Side-chain swaps in a nanobody against a Streptomyces VOC family virulence protein

The target was a VOC family virulence protein from Streptomyces: MRVIAFDRLVLHVADIERSLAFYTGPLGLEPVRVEEWRAGKVSFPSVRVSPTTIIDLVEAPDGGAGGSNVDHICLVVEPLDWQQVIDSGIFTVLDGPGERFARRRCTAVR

The starting nanobody, numbered sequentially along its chain, was: QVQLQESGGGLVQTGGSLRLSCKASGRISSLNLMAWSRQAPGKQREFVASIRGRTGSTYYSGSVKGRFTVSRDNAKETVYLQMNDLKPEDSAVYYCAARSYLYDGSYYYSTEYWGRGTQVTVSS

Every structure and binding outcome here was predicted by computation, and none came from an assay.

1. The first mutant carried S57F in the binder's CDR2, where Ser57 only grazed the target's Glu17. Incorporating S57F was predicted to leave affinity about the same. The new ring lay against target Glu17 and Arg38, but covering these charged residues apparently brought little, and the starting design remained the incumbent.

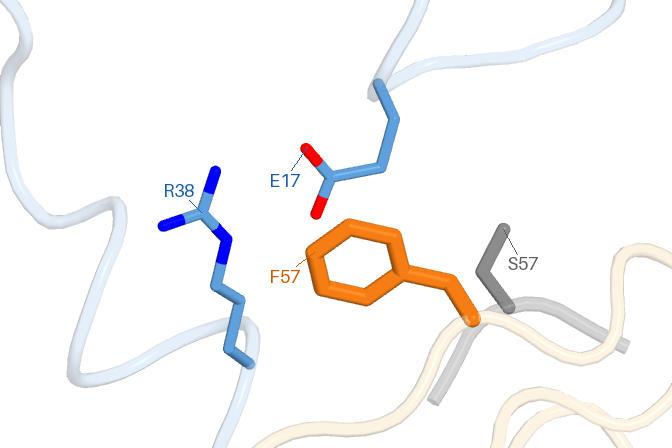
S57F is shown with the old side chain in gray, the new one in orange, and target Glu17 and Arg38 in blue. In every panel, a dashed line is a polar contact in that particular model; some don't hold up in repeat predictions, and the text doesn't count them.

2. Next came S106H and Y107W in CDR3, where Ser106 brushed target His72 and Tyr107 rested on target Arg100. Grafting both onto the incumbent left its modelled grip essentially unchanged. His106 reached the target's Leu94, Asp95 and Ala108, while Trp107 kept the Arg100 contact and hydrogen-bonded to Asp95. The added contacts brought no clear advantage, and neither swap was kept.

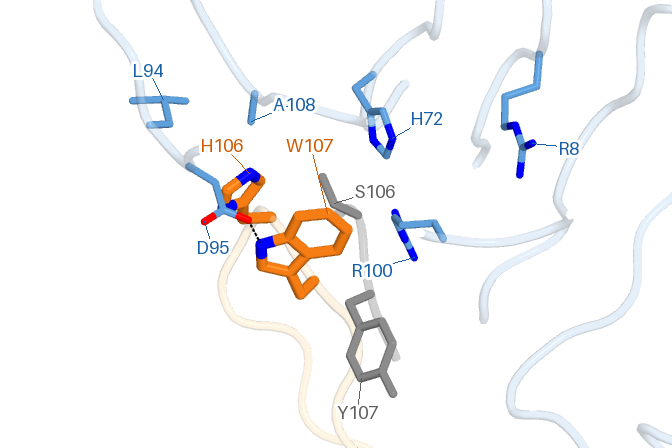
Y107W and S106H are shown with target residues including His72, Leu94, Asp95 and Arg100.

3. This mutant combined L33Y, Y59F and Y101W, one in each CDR. Leu33 skimmed the target from Arg38 to Gly40, Tyr59 lay on target Arg38 and Ala39, and Tyr101 met target Ser43. For this variant, predicted affinity declined sharply. No reliable pose emerged, so the contacts could not show which swap was responsible.

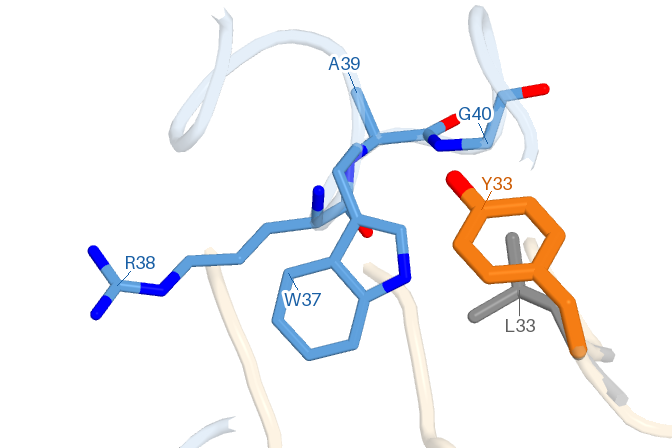
L33Y is laid onto the earlier design's pose, beside target Trp37, Arg38, Ala39 and Gly40.

4. L33Y was then paired with Y101T and Y108F. Leu33 sat lightly against the target around Ala39, Tyr101 touched target Ser43, and Tyr108 had no steady partner. Incorporating the three was predicted to reduce affinity greatly, again without a dependable pose. The shared L33Y suggested that tyrosine was too bulky there, although it was never tested alone.

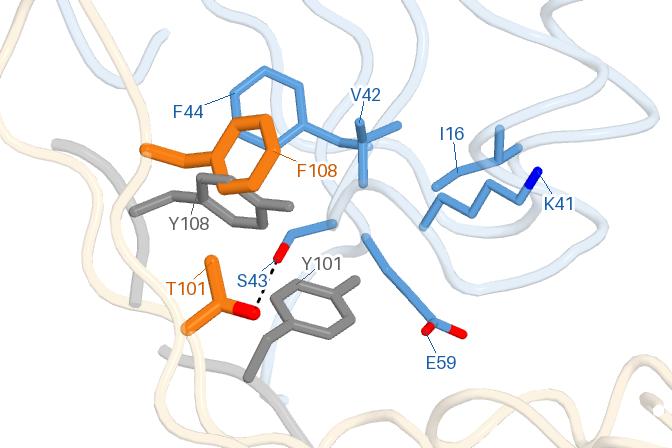
Y108F and Y101T are shown with target residues including Val42, Ser43 and Phe44.

5. S50I, Y101K and Y108S followed. Ser50 in CDR2 hydrogen-bonded to the backbone of target Arg38, Tyr101 leaned on target Ser43, and Tyr108 lacked a lasting contact. Grafting these on left the predicted grip much as it was, and the incumbent stayed. The pose shifted: Ile50 met target Ala39, Lys101 lay on target Ser43 and Phe44, and Ser108's backbone bonded to Ser43. New bonds elsewhere may have offset the loss of Ser50's bond and of framework Phe47's contact with Ala39.

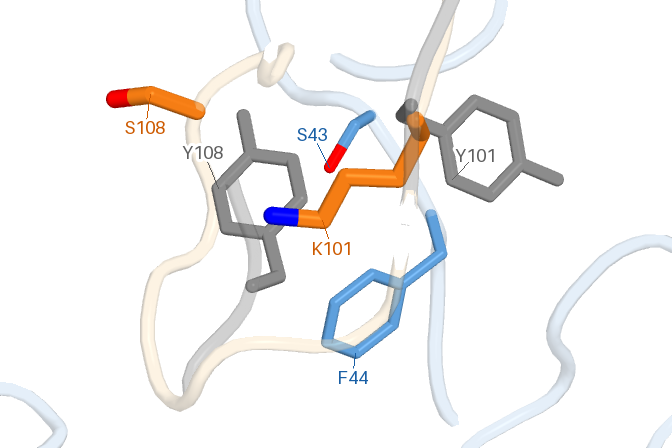
Y108S and Y101K are shown near target Ser43 and Phe44, with the old binder laid onto the new pose.

6. The next swaps were Y59R, Y107H and Y108K. Tyr59 covered target Arg38 and Ala39, Tyr107 met target Arg100, and Tyr108 held nothing steadily. For this variant, computed affinity fell steeply, and the binder could not be placed with confidence. An arginine beside target Arg38 might have been repelled, but the other swaps could also have contributed.

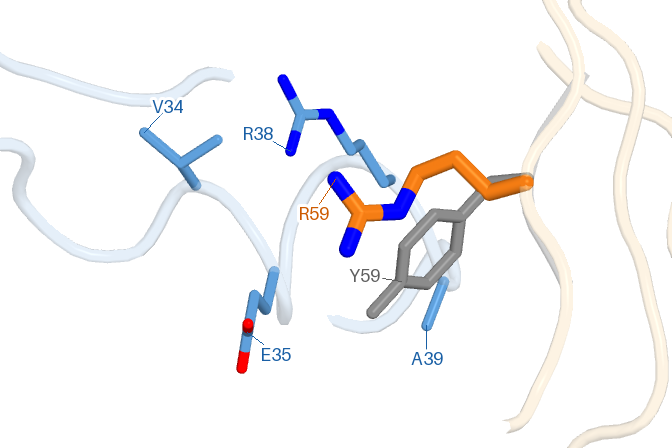
Y59R is laid onto the earlier design's pose, near target Val34, Glu35, Arg38 and Ala39.

7. Y101F removed just the hydroxyl from the CDR3 ring resting on target Ser43. Incorporating it was not expected to alter affinity appreciably. The phenylalanine made the same contact, suggesting that the hydroxyl contributed little, and the incumbent stood.

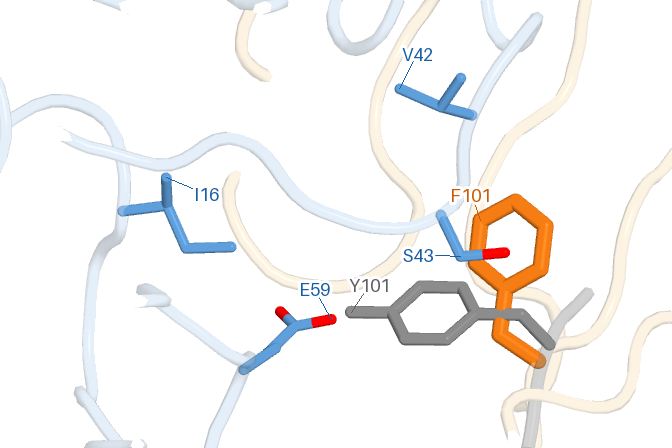
Y101F is shown with target Ile16, Val42, Ser43 and Glu59.

8. R54F came with G105P. Arg54 in CDR2 formed a salt bridge with target Glu59 and a hydrogen bond to the backbone of target Ala14, whereas Gly105 in CDR3 had no regular partner. Grafting the pair on loosened the predicted grip and left the pose uncertain. Phenylalanine could supply neither polar interaction, a plausible cause, though proline might also have strained CDR3.

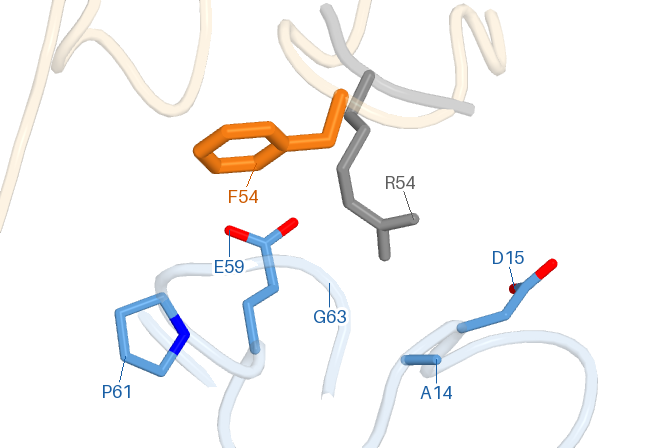
R54F is shown with target Ala14, Asp15, Glu59, Pro61 and Gly63.

9. R99K, S106G and T111D all lay in CDR3. Arg99 touched target Gly40 and bonded to its backbone, Ser106 grazed target His72, and Thr111 made no steady contact. For this variant, predicted affinity improved, and it became the incumbent. Lys99 preserved the Gly40 interactions, Gly106 and Asp111 added no contacts, and binder Tyr108 gained a hydrogen bond to target Ser43. The loop may have settled more favorably, but no single swap could be credited.

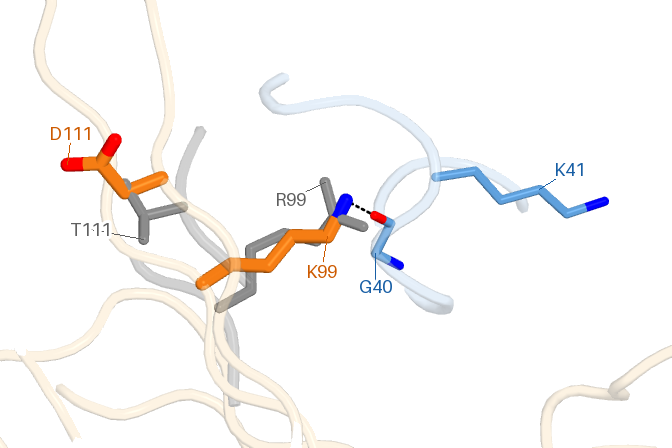
R99K and T111D are shown with target Gly40 and Lys41.

10. Y108P replaced a tyrosine that now bonded to target Ser43 and lay against both it and Phe44. Incorporating Y108P was predicted to reduce affinity. Proline retained only the Phe44 contact, so losing Ser43 or restricting the backbone may have been costly in this version of the binder.

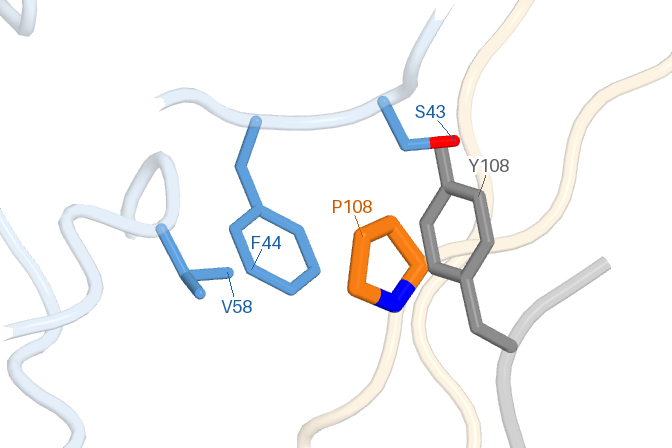
Y108P is shown near target Ser43, Phe44 and Val58, with the old binder laid onto the new pose.

11. L102S put a small polar residue in place of CDR3's Leu102, which had no consistent contact with the target. Grafting it on left the computed grip about the same. Serine found no partner either, which probably explained the indifference, and leucine was retained.

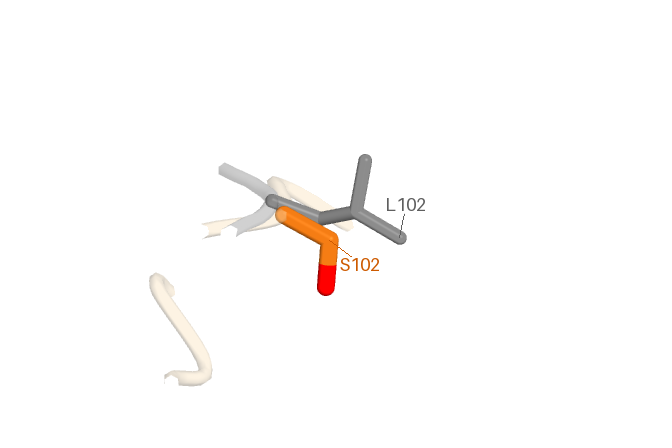
L102S is shown with no target residue close enough to be drawn.

12. This mutant joined Y101N, G106W and Y107I. Tyr101 touched target Ser43 and bonded to its backbone, Gly106 brushed target His72, and Tyr107 now rested on target Asp95. For this variant, modelled affinity declined. Asn101 kept its predecessor's interactions, but Trp106 found no stable partner, Ile107 scarcely reached the target, and binder Tyr108 lost hold of Ser43. Poorer seating of this stretch of CDR3 seemed the likely cause.

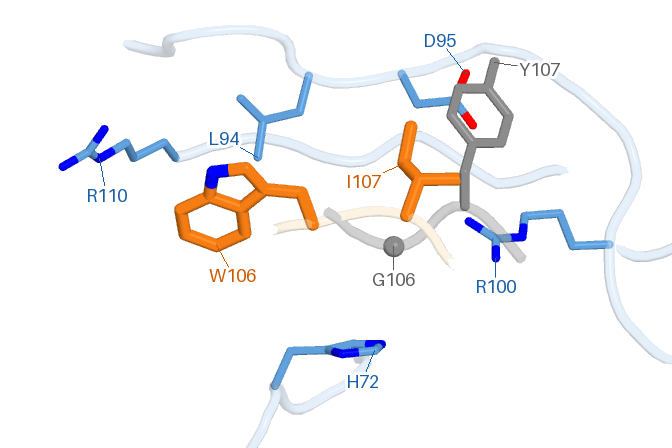
G106W and Y107I are shown with target His72, Leu94, Asp95, Arg100 and Arg110.

13. L31F in CDR1 and G53I in CDR2 changed two residues without steady target contacts. Incorporating them was predicted to boost affinity, and both were carried into the new incumbent. Neither new side chain engaged the target, so the contacts did not explain the gain. An effect on loop shape was one possibility.

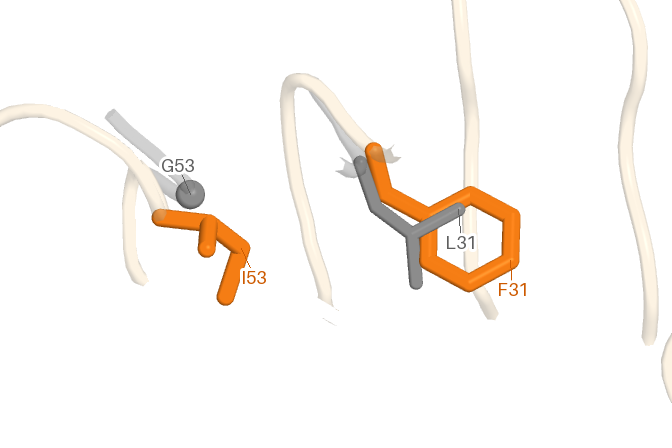
L31F and G53I are shown with no target residue near enough to be drawn.

14. Y108P was tried on this incumbent, where Tyr108 again touched and hydrogen-bonded to target Ser43. Grafting it on left the predicted grip roughly unchanged, and tyrosine stayed. Proline lay on target Phe44, while binder Lys99 lost its packing against target Gly40 and binder Gly106 its backbone bond to target Asp71. The cost of this swap seemed to depend on the surrounding sequence, in a way the contacts did not reveal.

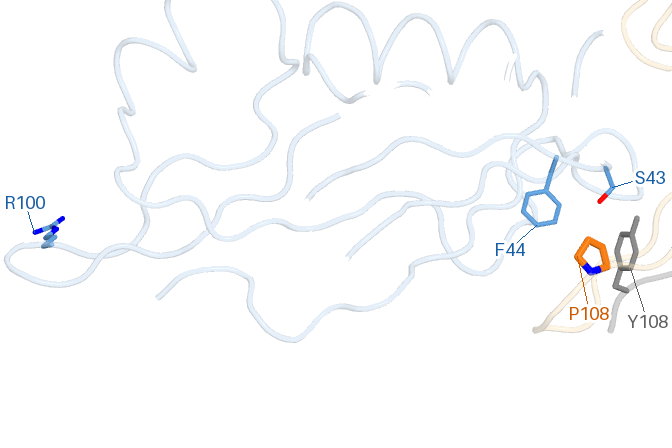
Y108P is shown with target Ser43, Phe44 and Arg100.

15. Y101G removed the side chain of Tyr101, which here lay on target Ser43 and bonded to the backbone of target Gly40. For the Y101G variant, predicted affinity improved, making it the incumbent. Gly101 had no steady contact, but the pose shifted: binder Leu102 reached target Val58, and binder Tyr107 reached target Arg33 and Val42. Lys99's packing and Gly106's backbone bond were lost. Since phenylalanine had made no difference earlier, the room or flexibility offered by glycine probably let its neighbors fit better.

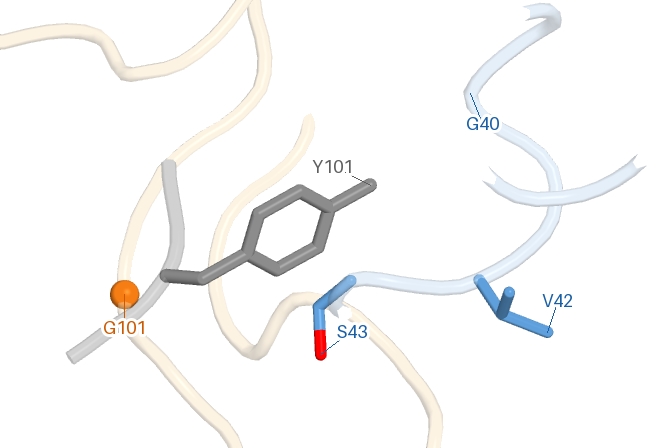
Y101G is shown with target Gly40, Val42 and Ser43.

16. R52F was combined with Y109M. Arg52 in CDR2 lay against target Trp37 and bonded to its backbone, while Tyr109 in CDR3 covered target Gly40, Val42 and Ser43. Incorporating both was predicted to reduce affinity severely, and no trustworthy pose remained. Losing arginine's hydrogen bond, tyrosine's broad ring, or both could have accounted for it.

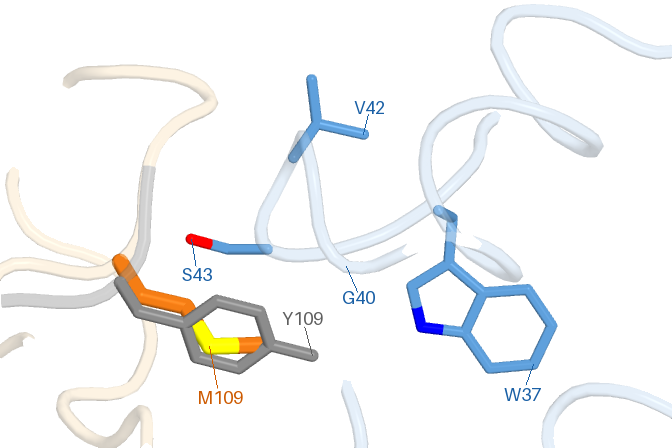
Y109M is shown with target Trp37, Gly40, Val42 and Ser43.

17. Y59W, L102I and Y107M came together. Tyr59 rested on target Arg38 and Ala39, and Leu102 on target Val58. Tyr107 nestled among the target's Arg33, Val42, Phe44 and Phe101, with its backbone bonded to Ser43. Grafting these on greatly loosened the modelled grip. In a shifted pose, Trp59 kept only Arg38, Ile102 disengaged, and Met107 moved to target Arg100, while binder Tyr108 and Tyr109 both left Val42. Disrupted aromatic packing was a likely reason, though no swap was isolated.

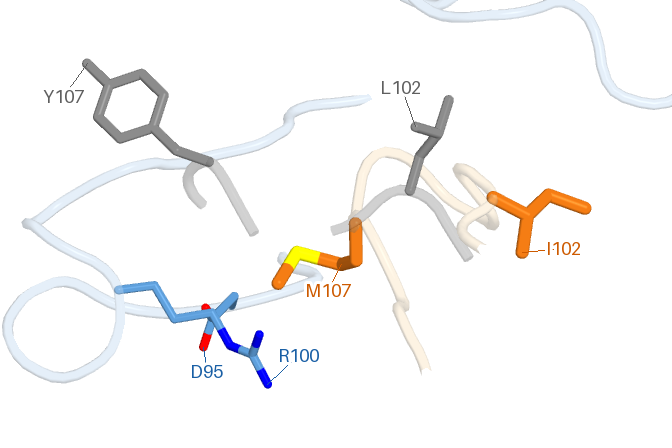
Y107M and L102I are shown with target Asp95 and Arg100, with the old binder laid onto the new pose.

18. S50T added a methyl group to Ser50, which bonded to the backbone of target Arg38. For the S50T variant, predicted affinity held steady. Threonine kept that bond and touched target Ala39, while binder Arg52 gained a bond to Arg38's backbone and binder Tyr103 met target Asp56. The methyl apparently fitted without adding much, and the incumbent stayed.

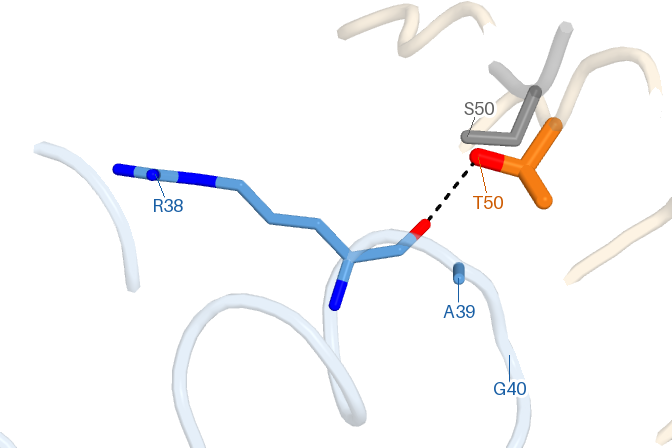
S50T is shown with target Arg38, Ala39 and Gly40.

The best design overall was mutant 15, carrying L31F, G53I, R99K, Y101G, S106G and T111D. Its predicted binding was far better than the starting design's, and its interface was modelled with moderate confidence.

Its sequence was: QVQLQESGGGLVQTGGSLRLSCKASGRISSFNLMAWSRQAPGKQREFVASIRIRTGSTYYSGSVKGRFTVSRDNAKETVYLQMNDLKPEDSAVYYCAAKSGLYDGGYYYSDEYWGRGTQVTVSS

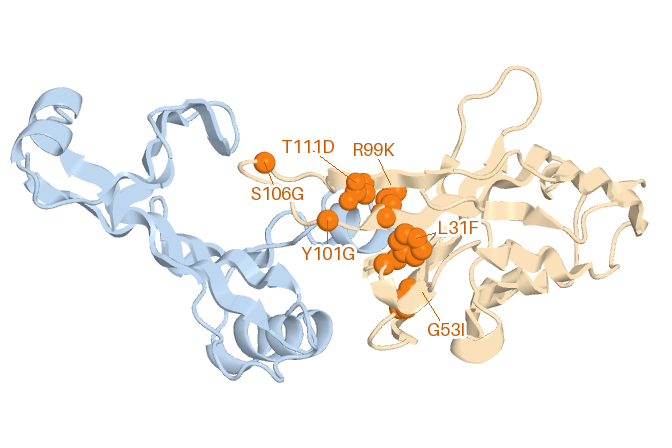
The final complex is shown with the target in pale blue, the binder in pale orange, and side chains that differ from the start as orange spheres.

The predictions favored a binder that met the target's exposed backbone from Trp37 to Gly40 with hydrogen-bond donors: Ser50, Arg52 and Lys99, with threonine also acceptable at 50. Beside them, the binder's aromatic Phe47 and Tyr59 covered target Ala39, with Tyr59 extending over Arg38. The target's acidic Glu59 was matched by the binder's polar Asn32 and positively charged Arg54.

In CDR3, the predictions favored glycine at 101, followed by hydrophobic and aromatic side chains. Binder Leu102 lay on target Val58, and binder Tyr103, Tyr107, Tyr108 and Tyr109 spread over the target loop from Gly40 to Phe44, with Tyr107 also bonding through its backbone. Binder Phe31 with Ile53, and Lys99 with Gly106 and Asp111, were supported only as groups.

The predictions disfavored mutants that put tyrosine at binder position 33, exchanged Arg52 or Arg54 for phenylalanine, replaced Tyr59 or Tyr109, or gave position 107 a nonaromatic side chain, although each of these came with other swaps. Proline at 108 was at best neutral. Extra contacts alone often left predicted affinity unchanged, while the one gain traceable to a single swap came from taking a side chain away.